# Designing a nanobody against an HMA domain-containing protein

The target is an HMA domain-containing protein from Bacillota.

Target sequence: MVQVTLEIDGMMCGMCEAHVGDAIRKQLPEARKVSASAGKGEVRFLLENELPKPMLEHELHRAIDPLGYRLLSVAIGEPEVKKGFFHFGA

Starting nanobody, numbered sequentially along the chain: QVQLVESGGGLVQAGGSLRLSCAASGSTSSIRYMGWYRQAPGKQRELVAVINSDGVTAYADSVEGRSTISSDNAKNTVYLQLSSLKPEDTAVYYCNALAASRRPGGGLDSYWGQGTQVTVSS

Predicted starting complex, target first:
Amino acid sequence: MVQVTLEIDGMMCGMCEAHVGDAIRKQLPEARKVSASAGKGEVRFLLENELPKPMLEHELHRAIDPLGYRLLSVAIGEPEVKKGFFHFGA
Amino acid sequence: QVQLVESGGGLVQAGGSLRLSCAASGSTSSIRYMGWYRQAPGKQRELVAVINSDGVTAYADSVEGRSTISSDNAKNTVYLQLSSLKPEDTAVYYCNALAASRRPGGGLDSYWGQGTQVTVSS
């Protein structure tokens, strides 16, 4: 299980959050717990079956680019399990 | 639901080439990704290459430039062309398929072949 974190430019409102979330679920039906934040310009989701980063980036561009937003970065890491009371890695 | 059969392994000299084949049968229309993994003795299984249903490919760094994954959709078969082989490429090579789950909530089910041995001598 890995967490994927996207940085997306142009997502300005709650409707944009819903559109991006829906596009990702449609393109990557295996994505779980898709969460989009226009305020942060960020989308997070979980994958059980990790894809090589270039393949994942291709799939994400296919979902996001047609909406008119810009995918700035893709990060793959461990799922966040800590609350906000302790140190977060910087 | 999906059965995978690998072939094409064998003994080859360093610098040589091999073409591995993976034939899929069963519920093949649900396959989203097919790929090759390998496992050397005493090591973890590692990704070599993956191909999606649109023909887009991705490779592990360890084999980039020395391998090519391709598909023949008419035969439900995926190929891995290995070239410039090195002794460290010696491993059992496994075909993998990730297929859309029928479960509510989605996800992918993973299927594996029995593997084919590749041995590269120096």
């Amino acid at each position: 299980m890995v967490q994927v974190t996207l940085e997306i430019d142009g997502m300005m409102c709650g409707m944009c959050e819903a559109h991006v979330g829906d596009a990702i679920r449609k393109q990557l039906p295996e994505a779980r717990k898709v969460s989009a934040s226009a305020g942060k310009g960020e989308v997070r989701f979980l994958l059980e079956n990790e894809l090589p980063k270039p393949m994942l980036e291709h799939e994400l561009h296919r979902a996001i680019d047609p909406l008119g937003y810009r995918l700035l970065s893709v990060a793959i890491g461990e799922p966040e399990v800590k609350k906000g009371f302790f140190h977060f890695g910087a | 639901q999906v059965q995978l059969v690998e072939s094409g392994g064998g003994l080859v000299q360093a610098g040589g080439s091999l073409r591995l084949s993976c034939a899929a049968s069963g519920s093949t229309s649900s396959i989203r990704y097919m790929g090759w993994y390998r496992q050397a003795p005493g090591k973890q299984r590692e990704l070599v290459a993956v191909i999606n249903s649109d023909g887009v490919t991705a490779y592990a760094d360890s084999v980039e430039g020395r391998s090519t994954i391709s598909s023949d959709n008419a035969k439900n078969t995926v190929y891995l062309q290995l070239s410039s082989l090195k002794p460290e490429d010696t491993a059992v090579y496994y075909c993998n398929a990730l297929a859309a789950s029928r479960r509510p909530g989605g996800g992918l089910d993973s299927y594996w072949g029995q593997g084919t041995q590749v041995t590269v001598s120096s």

Every structure and outcome here is computed, and none has been measured.

## The helical face and the flanking loops

The first design combines Tyr33Met in CDR1 with Ala58Trp in CDR2, and it scores far below the starting nanobody, which remains the incumbent. Tyr33 lies against target Leu51 and Met55 and hydrogen bonds to Glu59, while Ala58 also meets Met55. Methionine cannot offer that hydroxyl, and tryptophan may crowd the helix, but the variant has no reliable pose to show which matters.

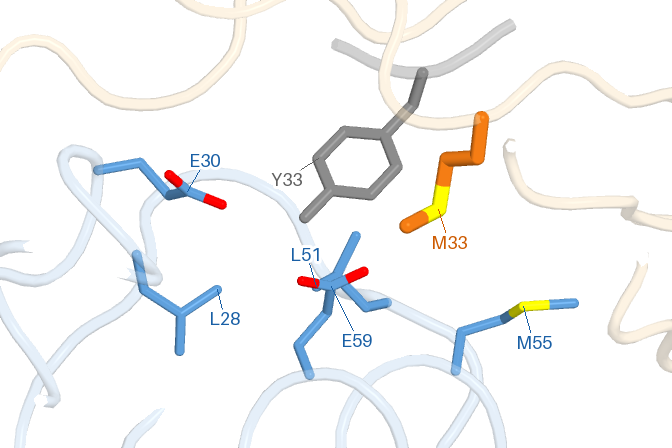
Tyr33Met near target Leu51, Met55 and Glu59, with the old side chain gray, the new one orange and target residues blue. In every panel, a dashed line is a polar contact in that particular model; only those that persist from model to model count as bonds in the text.

With Arg32Lys in CDR1 and Asp54Arg in CDR2, the prediction is essentially unchanged, and neither is kept. Binder residue 32 only grazes the target's Pro29 loop in either form. Asp54 forms a salt bridge with target Arg62; arginine pairs with Glu59 instead, while lying against the like charge of Arg62. One ion pair may simply stand in for the other.

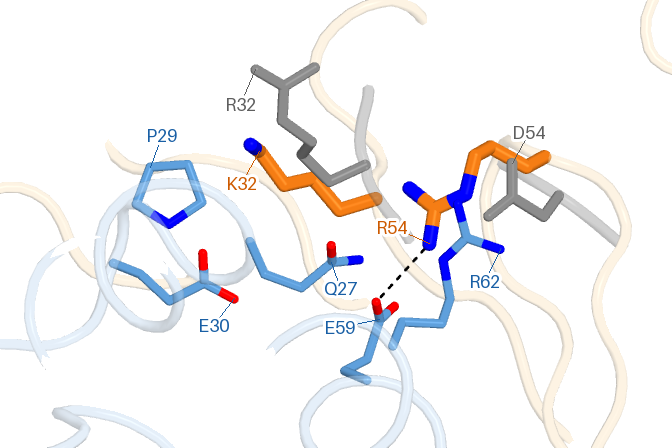
Asp54Arg and Arg32Lys, with target Pro29, Glu30, Glu59 and Arg62.

Arg103Leu and Gly106Lys, both in CDR3, score level with the incumbent and are dropped. Leucine removes a positive charge from near target Arg32, but neither new side chain makes a lasting contact, and binder Ala58 loses Met55. Relieving that possible repulsion brings no net gain in this pairing.

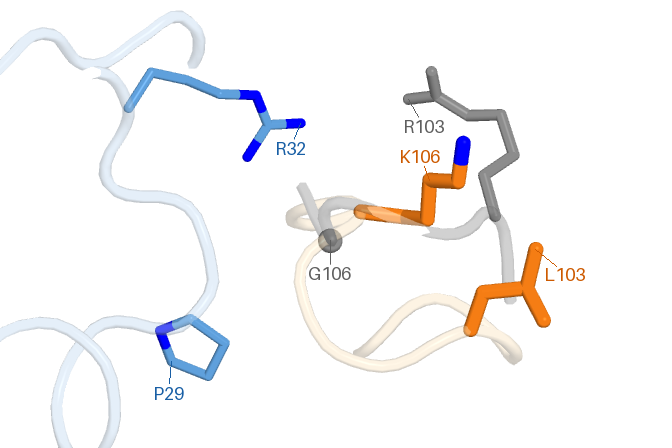
Gly106Lys and Arg103Leu, with target Pro29 and Arg32.

Pairing Tyr33Leu with Ala58Ser is predicted to be severely damaging. No dependable pose emerges. Leucine is hydrophobic enough for target Leu51 and Met55 but cannot hydrogen bond to Glu59, and serine puts a polar group where alanine met Met55. Either change could be responsible.

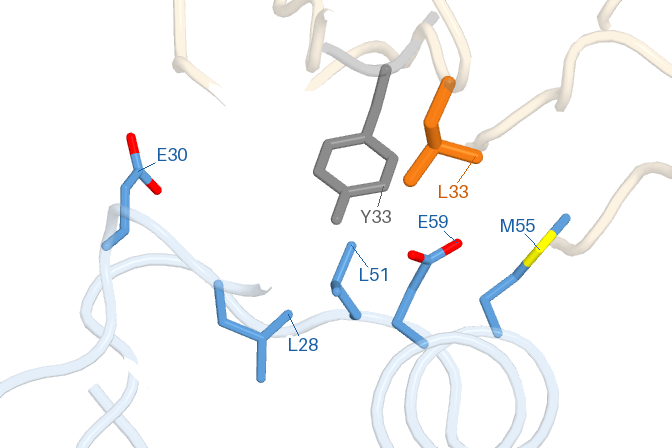
Tyr33Leu, with target Leu51, Met55 and Glu59.

Asp54Glu, together with Leu108Phe in CDR3, comes out ahead in the prediction and gives a new incumbent. The contacts keep their character: Glu54 still pairs with target Arg62, and Phe108 still rests on Glu30 with a backbone hydrogen bond to Asn49. A longer acid may reach the arginine more comfortably, or the ring may cover more surface, but the two cannot be separated.

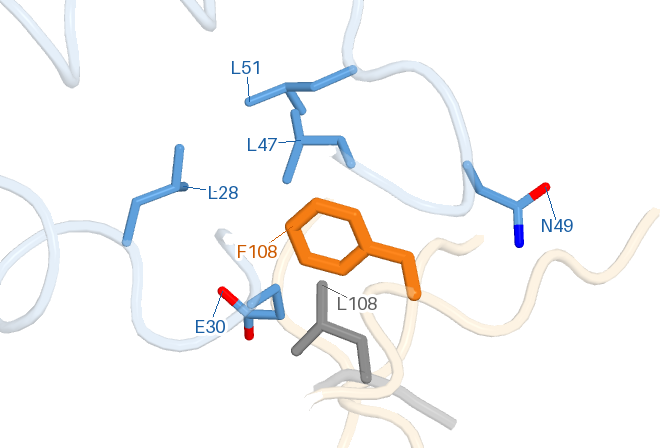
Leu108Phe, with target Glu30, Leu47 and Asn49.

Next come Glu54Asn and, in CDR3, Gly107Thr, which score far below the incumbent. The model cannot place this variant with confidence. Asparagine gives up the charge that paired with target Arg62, although the design with arginine here was tolerated. Gly107 skims target Glu30 and Glu48, so a branched side chain could crowd them or strain the loop.

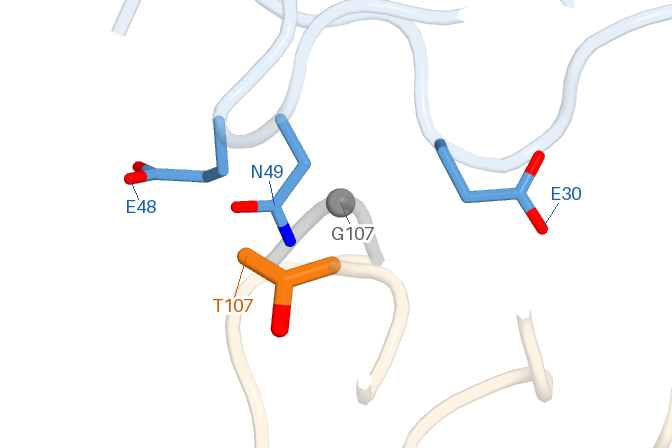
Gly107Thr, with target Glu30, Glu48 and Asn49.

When Arg32Lys is combined with Ser53Lys in CDR2, the modelled interface improves, and both are carried forward. Binder Arg32 has by now formed a salt bridge with target Glu30; lysine keeps it and also lies against that side chain. Lys53 finds no stable partner, while Phe108 gains a main-chain hydrogen bond with target Glu48. Better seating on these loops is plausible, though Arg32Lys brought no gain in its earlier pairing and cannot take sole credit.

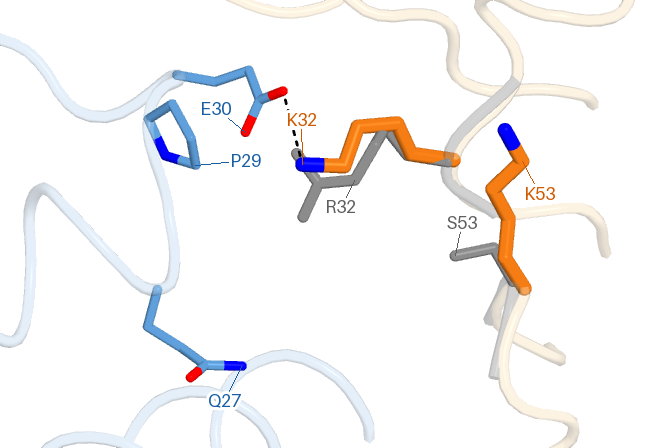
Arg32Lys and Ser53Lys, with target Gln27, Pro29 and Glu30.

## CDR1, CDR2 and their CDR3 neighbours

Tyr33His with Val56Leu in CDR2 falls far behind in the prediction, leaving no trustworthy pose. Histidine can form hydrogen bonds, but it is shorter and more polar than tyrosine and may fail to span target Leu51, Met55 and Glu59. Val56 sits against target His58, where the longer leucine might also fit poorly.

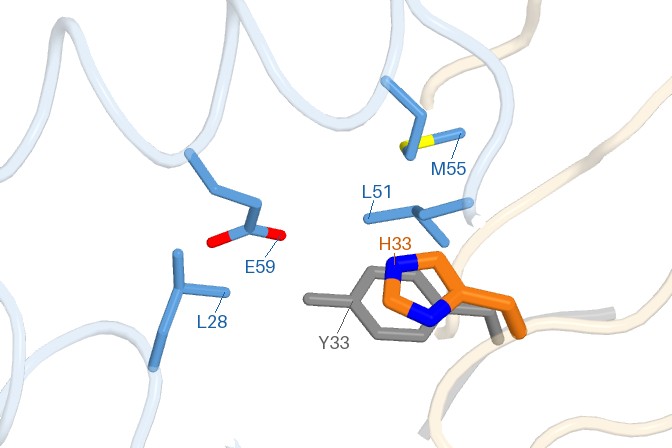
Tyr33His, with target Leu51, Met55 and Glu59.

The CDR2 replacements Val50Ile and Val56Pro are predicted to be tolerated, without displacing the incumbent. Ile50 covers target Pro52 and Met55 as valine does, Pro56 keeps the contact with His58, and binder Asn52 picks up a hydrogen bond to Glu59. Both positions appear to allow some variation among compact nonpolar side chains.

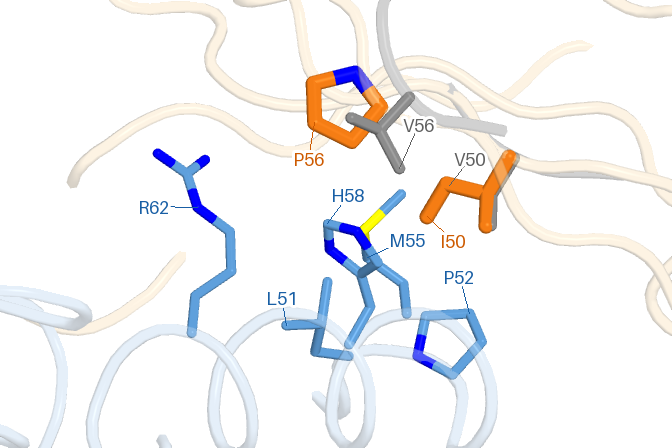
Val50Ile and Val56Pro, with target Pro52, Met55 and His58.

Tyr33Leu, this time with Gly105Asp in CDR3, scores far below the incumbent. There is no credible pose to inspect. Besides sacrificing the tyrosine's ring and hydroxyl, this design alters a glycine whose backbone hydrogen bonds to target Arg32. An acid might seem to suit that arginine, but any benefit is invisible here.

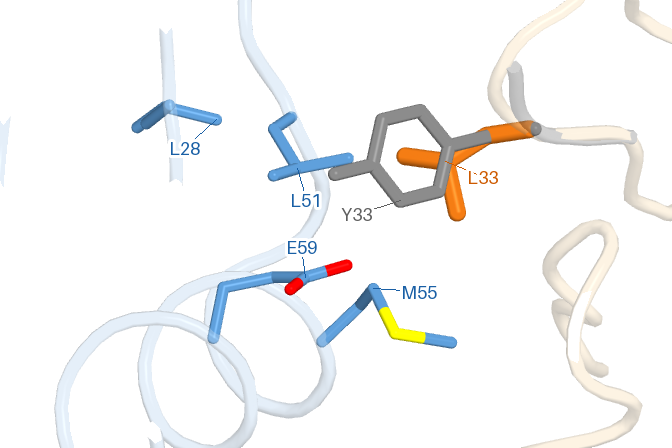
Tyr33Leu near target Leu51, Met55 and Glu59, with the variant laid onto the earlier design's pose.

With Asn52Trp in CDR2 and Gly105Trp, the modelled interface deteriorates sharply, and no convincing pose remains. Binder Asn52 lies against target Met55, and Gly105 approaches target Arg32 through its backbone. I suspect that one or both sites lack room for an indole ring.

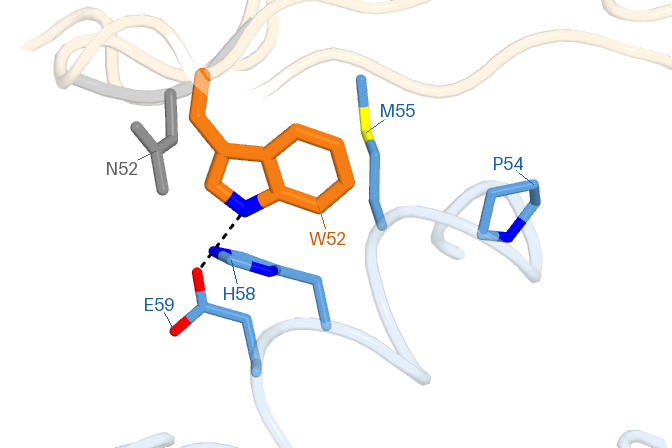
Asn52Trp, with target Pro54, Met55, His58 and Glu59.

Tyr33Phe plus Ala100Leu in CDR3 also comes out far behind in the prediction. Phenylalanine keeps the packing on target Leu51, Met55 and Glu59 but loses the hydrogen bond. Leu100 meets Pro29, whereas alanine only brushed Glu30. The pose shifts: binder Lys32 leaves Glu30 for Glu59 and the Gln27 backbone, and binder Leu47 and Leu98 lose target Pro54 and Leu51, respectively. This suggests that the hydroxyl helps position the nanobody, although the bulkier leucine could also drive the movement.

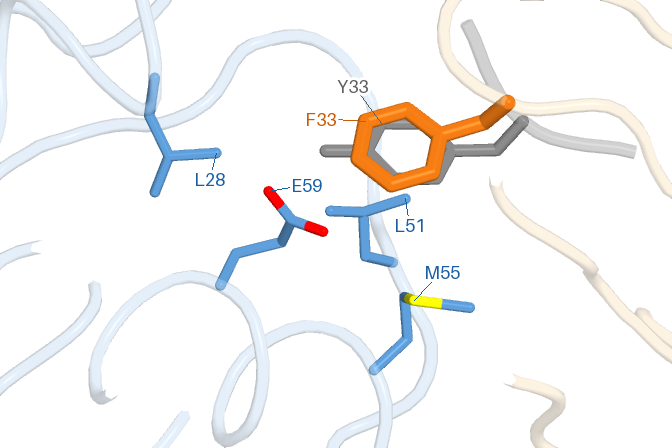
Tyr33Phe, with target Leu51, Met55 and Glu59.

Combining Tyr33Met with Asp109Tyr in CDR3 is predicted to be very damaging, again without a reliable pose. Asp109 makes only glancing contact with target Asn49. Every design lacking Tyr33 has now fallen far behind, whatever the accompanying replacement, which makes loss of the tyrosine the likeliest common cause.

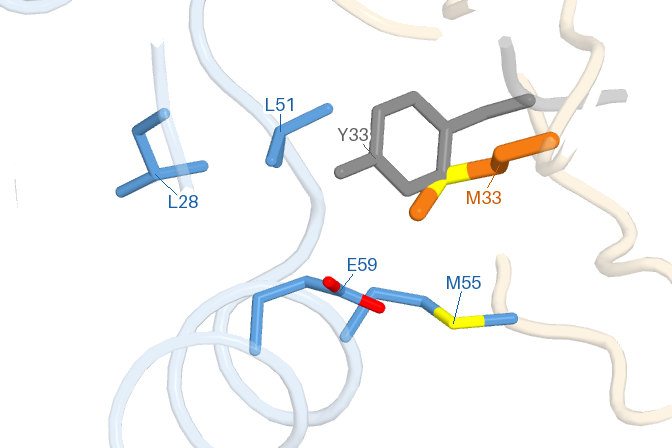
Tyr33Met, with target Leu51, Met55 and Glu59.

## CDR3 and the rim of the interface

Ala100Ser with Gly107Asp scores below the incumbent. Serine adds a hydrogen bond to target Glu30, and Asp107 forms a salt bridge with target Arg32, but the new acid also presses against Glu48. Binder Arg103 loses its salt bridge to Glu48, Phe108 loses its main-chain bond to the same residue, and Ser110 leaves Asn49. The new ion pair seems not to repay the disturbance along this acidic loop.

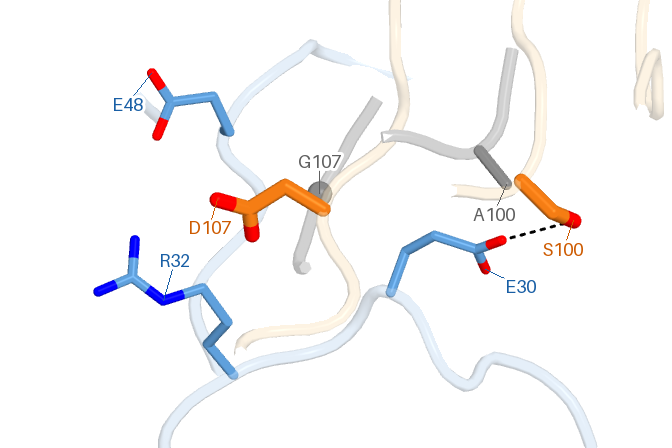
Gly107Asp and Ala100Ser, with target Glu30, Arg32 and Glu48.

The modelled interface deteriorates with Thr57Trp in CDR2 and Ser110Lys in CDR3. Tryptophan, like threonine, hardly reaches target Met55. Lys110 trades serine's contact with Asn49 for a salt bridge with Glu50, and the pose moves. Despite new hydrogen bonds from binder Lys32 and Asn52, binder Leu47 and Ala58 lose target Pro54, and Val50 loses Met55. The polar gains may come at the cost of this nonpolar packing.

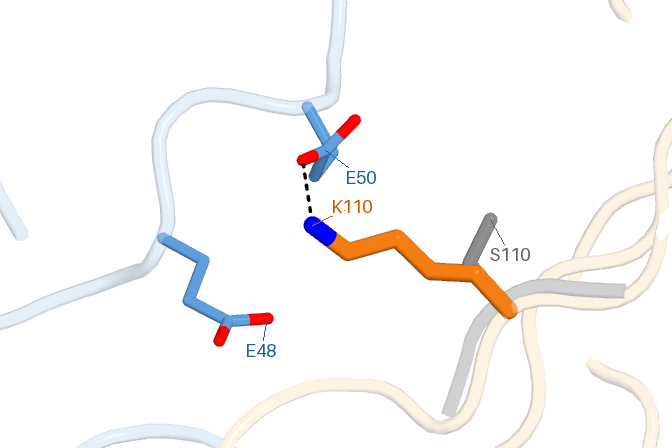
Ser110Lys with target Glu48 and Glu50, showing the old binder laid onto the new pose.

Tyr59Ser in CDR2, paired with Ala100Ser, scores above the incumbent and takes its place. Tyr59 only skirts target Pro54, and serine makes no lasting contact there. Ser100 both nestles against target Glu30 and hydrogen bonds to it, as suits a small hydroxyl beside a carboxylate. That bond is a plausible source of the gain and points to Asp107 as the earlier liability, but Tyr59Ser may contribute too.

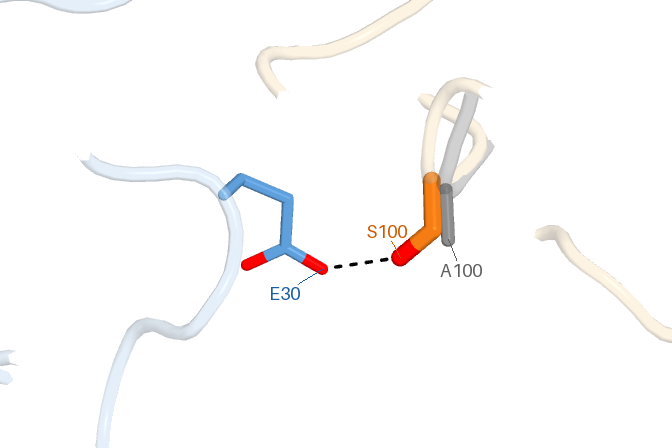
Ala100Ser, with target Glu30.

Val50Thr with Phe108Asn comes out far behind in the prediction. Threonine keeps valine's contacts with target Pro52 and Met55, though it brings a hydroxyl to a nonpolar patch. Asn108 hydrogen bonds to Glu30 and retains the backbone bond to Asn49, but loses the ring's contact with target Leu47 and the main-chain bond to Glu48. Binder Lys32 and Ser100 also lose their packing on Glu30, and Ser100 its hydrogen bond. The ring may help organize this region, although the threonine could share the blame.

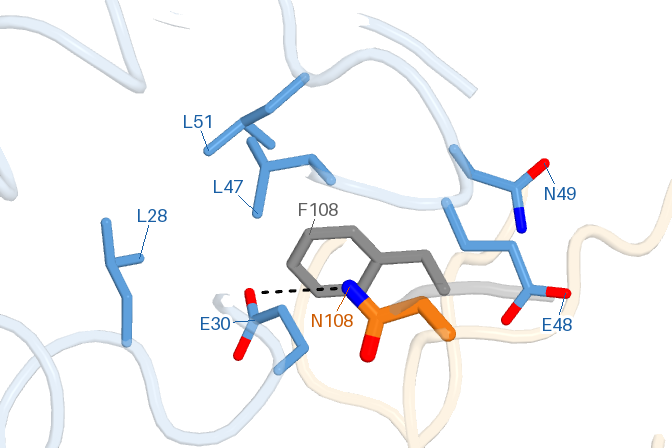
Phe108Asn, with target Glu30, Leu47, Glu48 and Asn49.

## What this target wants from a binder

The best design carries Arg32Lys, Ser53Lys, Asp54Glu, Tyr59Ser, Ala100Ser and Leu108Phe. It scores far above the start, and its predicted interface is moderately confident.

Final sequence: QVQLVESGGGLVQAGGSLRLSCAASGSTSSIKYMGWYRQAPGKQRELVAVINKEGVTASADSVEGRSTISSDNAKNTVYLQLSSLKPEDTAVYYCNALASSRRPGGGFDSYWGQGTQVTVSS

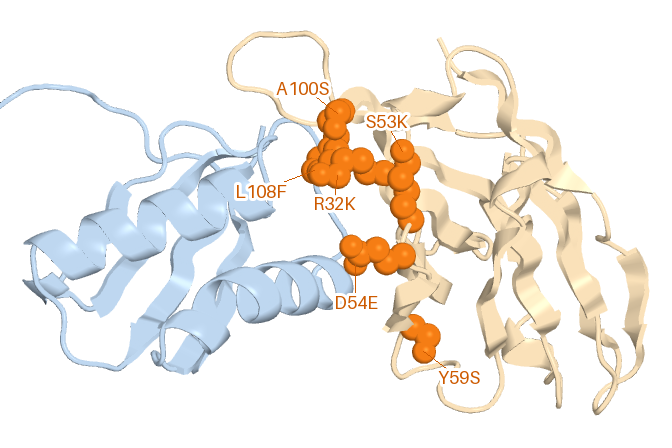
The whole final complex, with the target pale blue, the binder pale orange and side chains that differ from the start as orange spheres.

On the helical face, the predictions favor tyrosine at binder position 33, combining a ring against target Leu51 and Met55 with a hydroxyl for Glu59. Around it they favor modest nonpolar side chains at binder positions 47, 50, 56, 58 and 98, covering target Leu51, Pro52, Pro54, Met55 and His58. Binder Asn52 adds a hydrogen bond to Glu59, and Glu54 complements Arg62, although that salt bridge appears replaceable.

On the loops, the predictions favor surrounding target Glu30 with a positive charge at binder position 32, a small hydroxyl at 100 and an aromatic ring at 108. Keeping glycine at 107 and serine at 110 appears to let CDR3 lie close to target Glu30, Glu48 and Asn49.

They disfavor replacing Tyr33, putting tryptophan at the close contacts, adding side chains at binder Gly105 or Gly107, and making positions 50 and 108 polar. Because the replacements come in pairs, these preferences are inferences. Across the designs, an added salt bridge or hydrogen bond is no guarantee of better predicted binding when existing packing and backbone contacts are lost with it.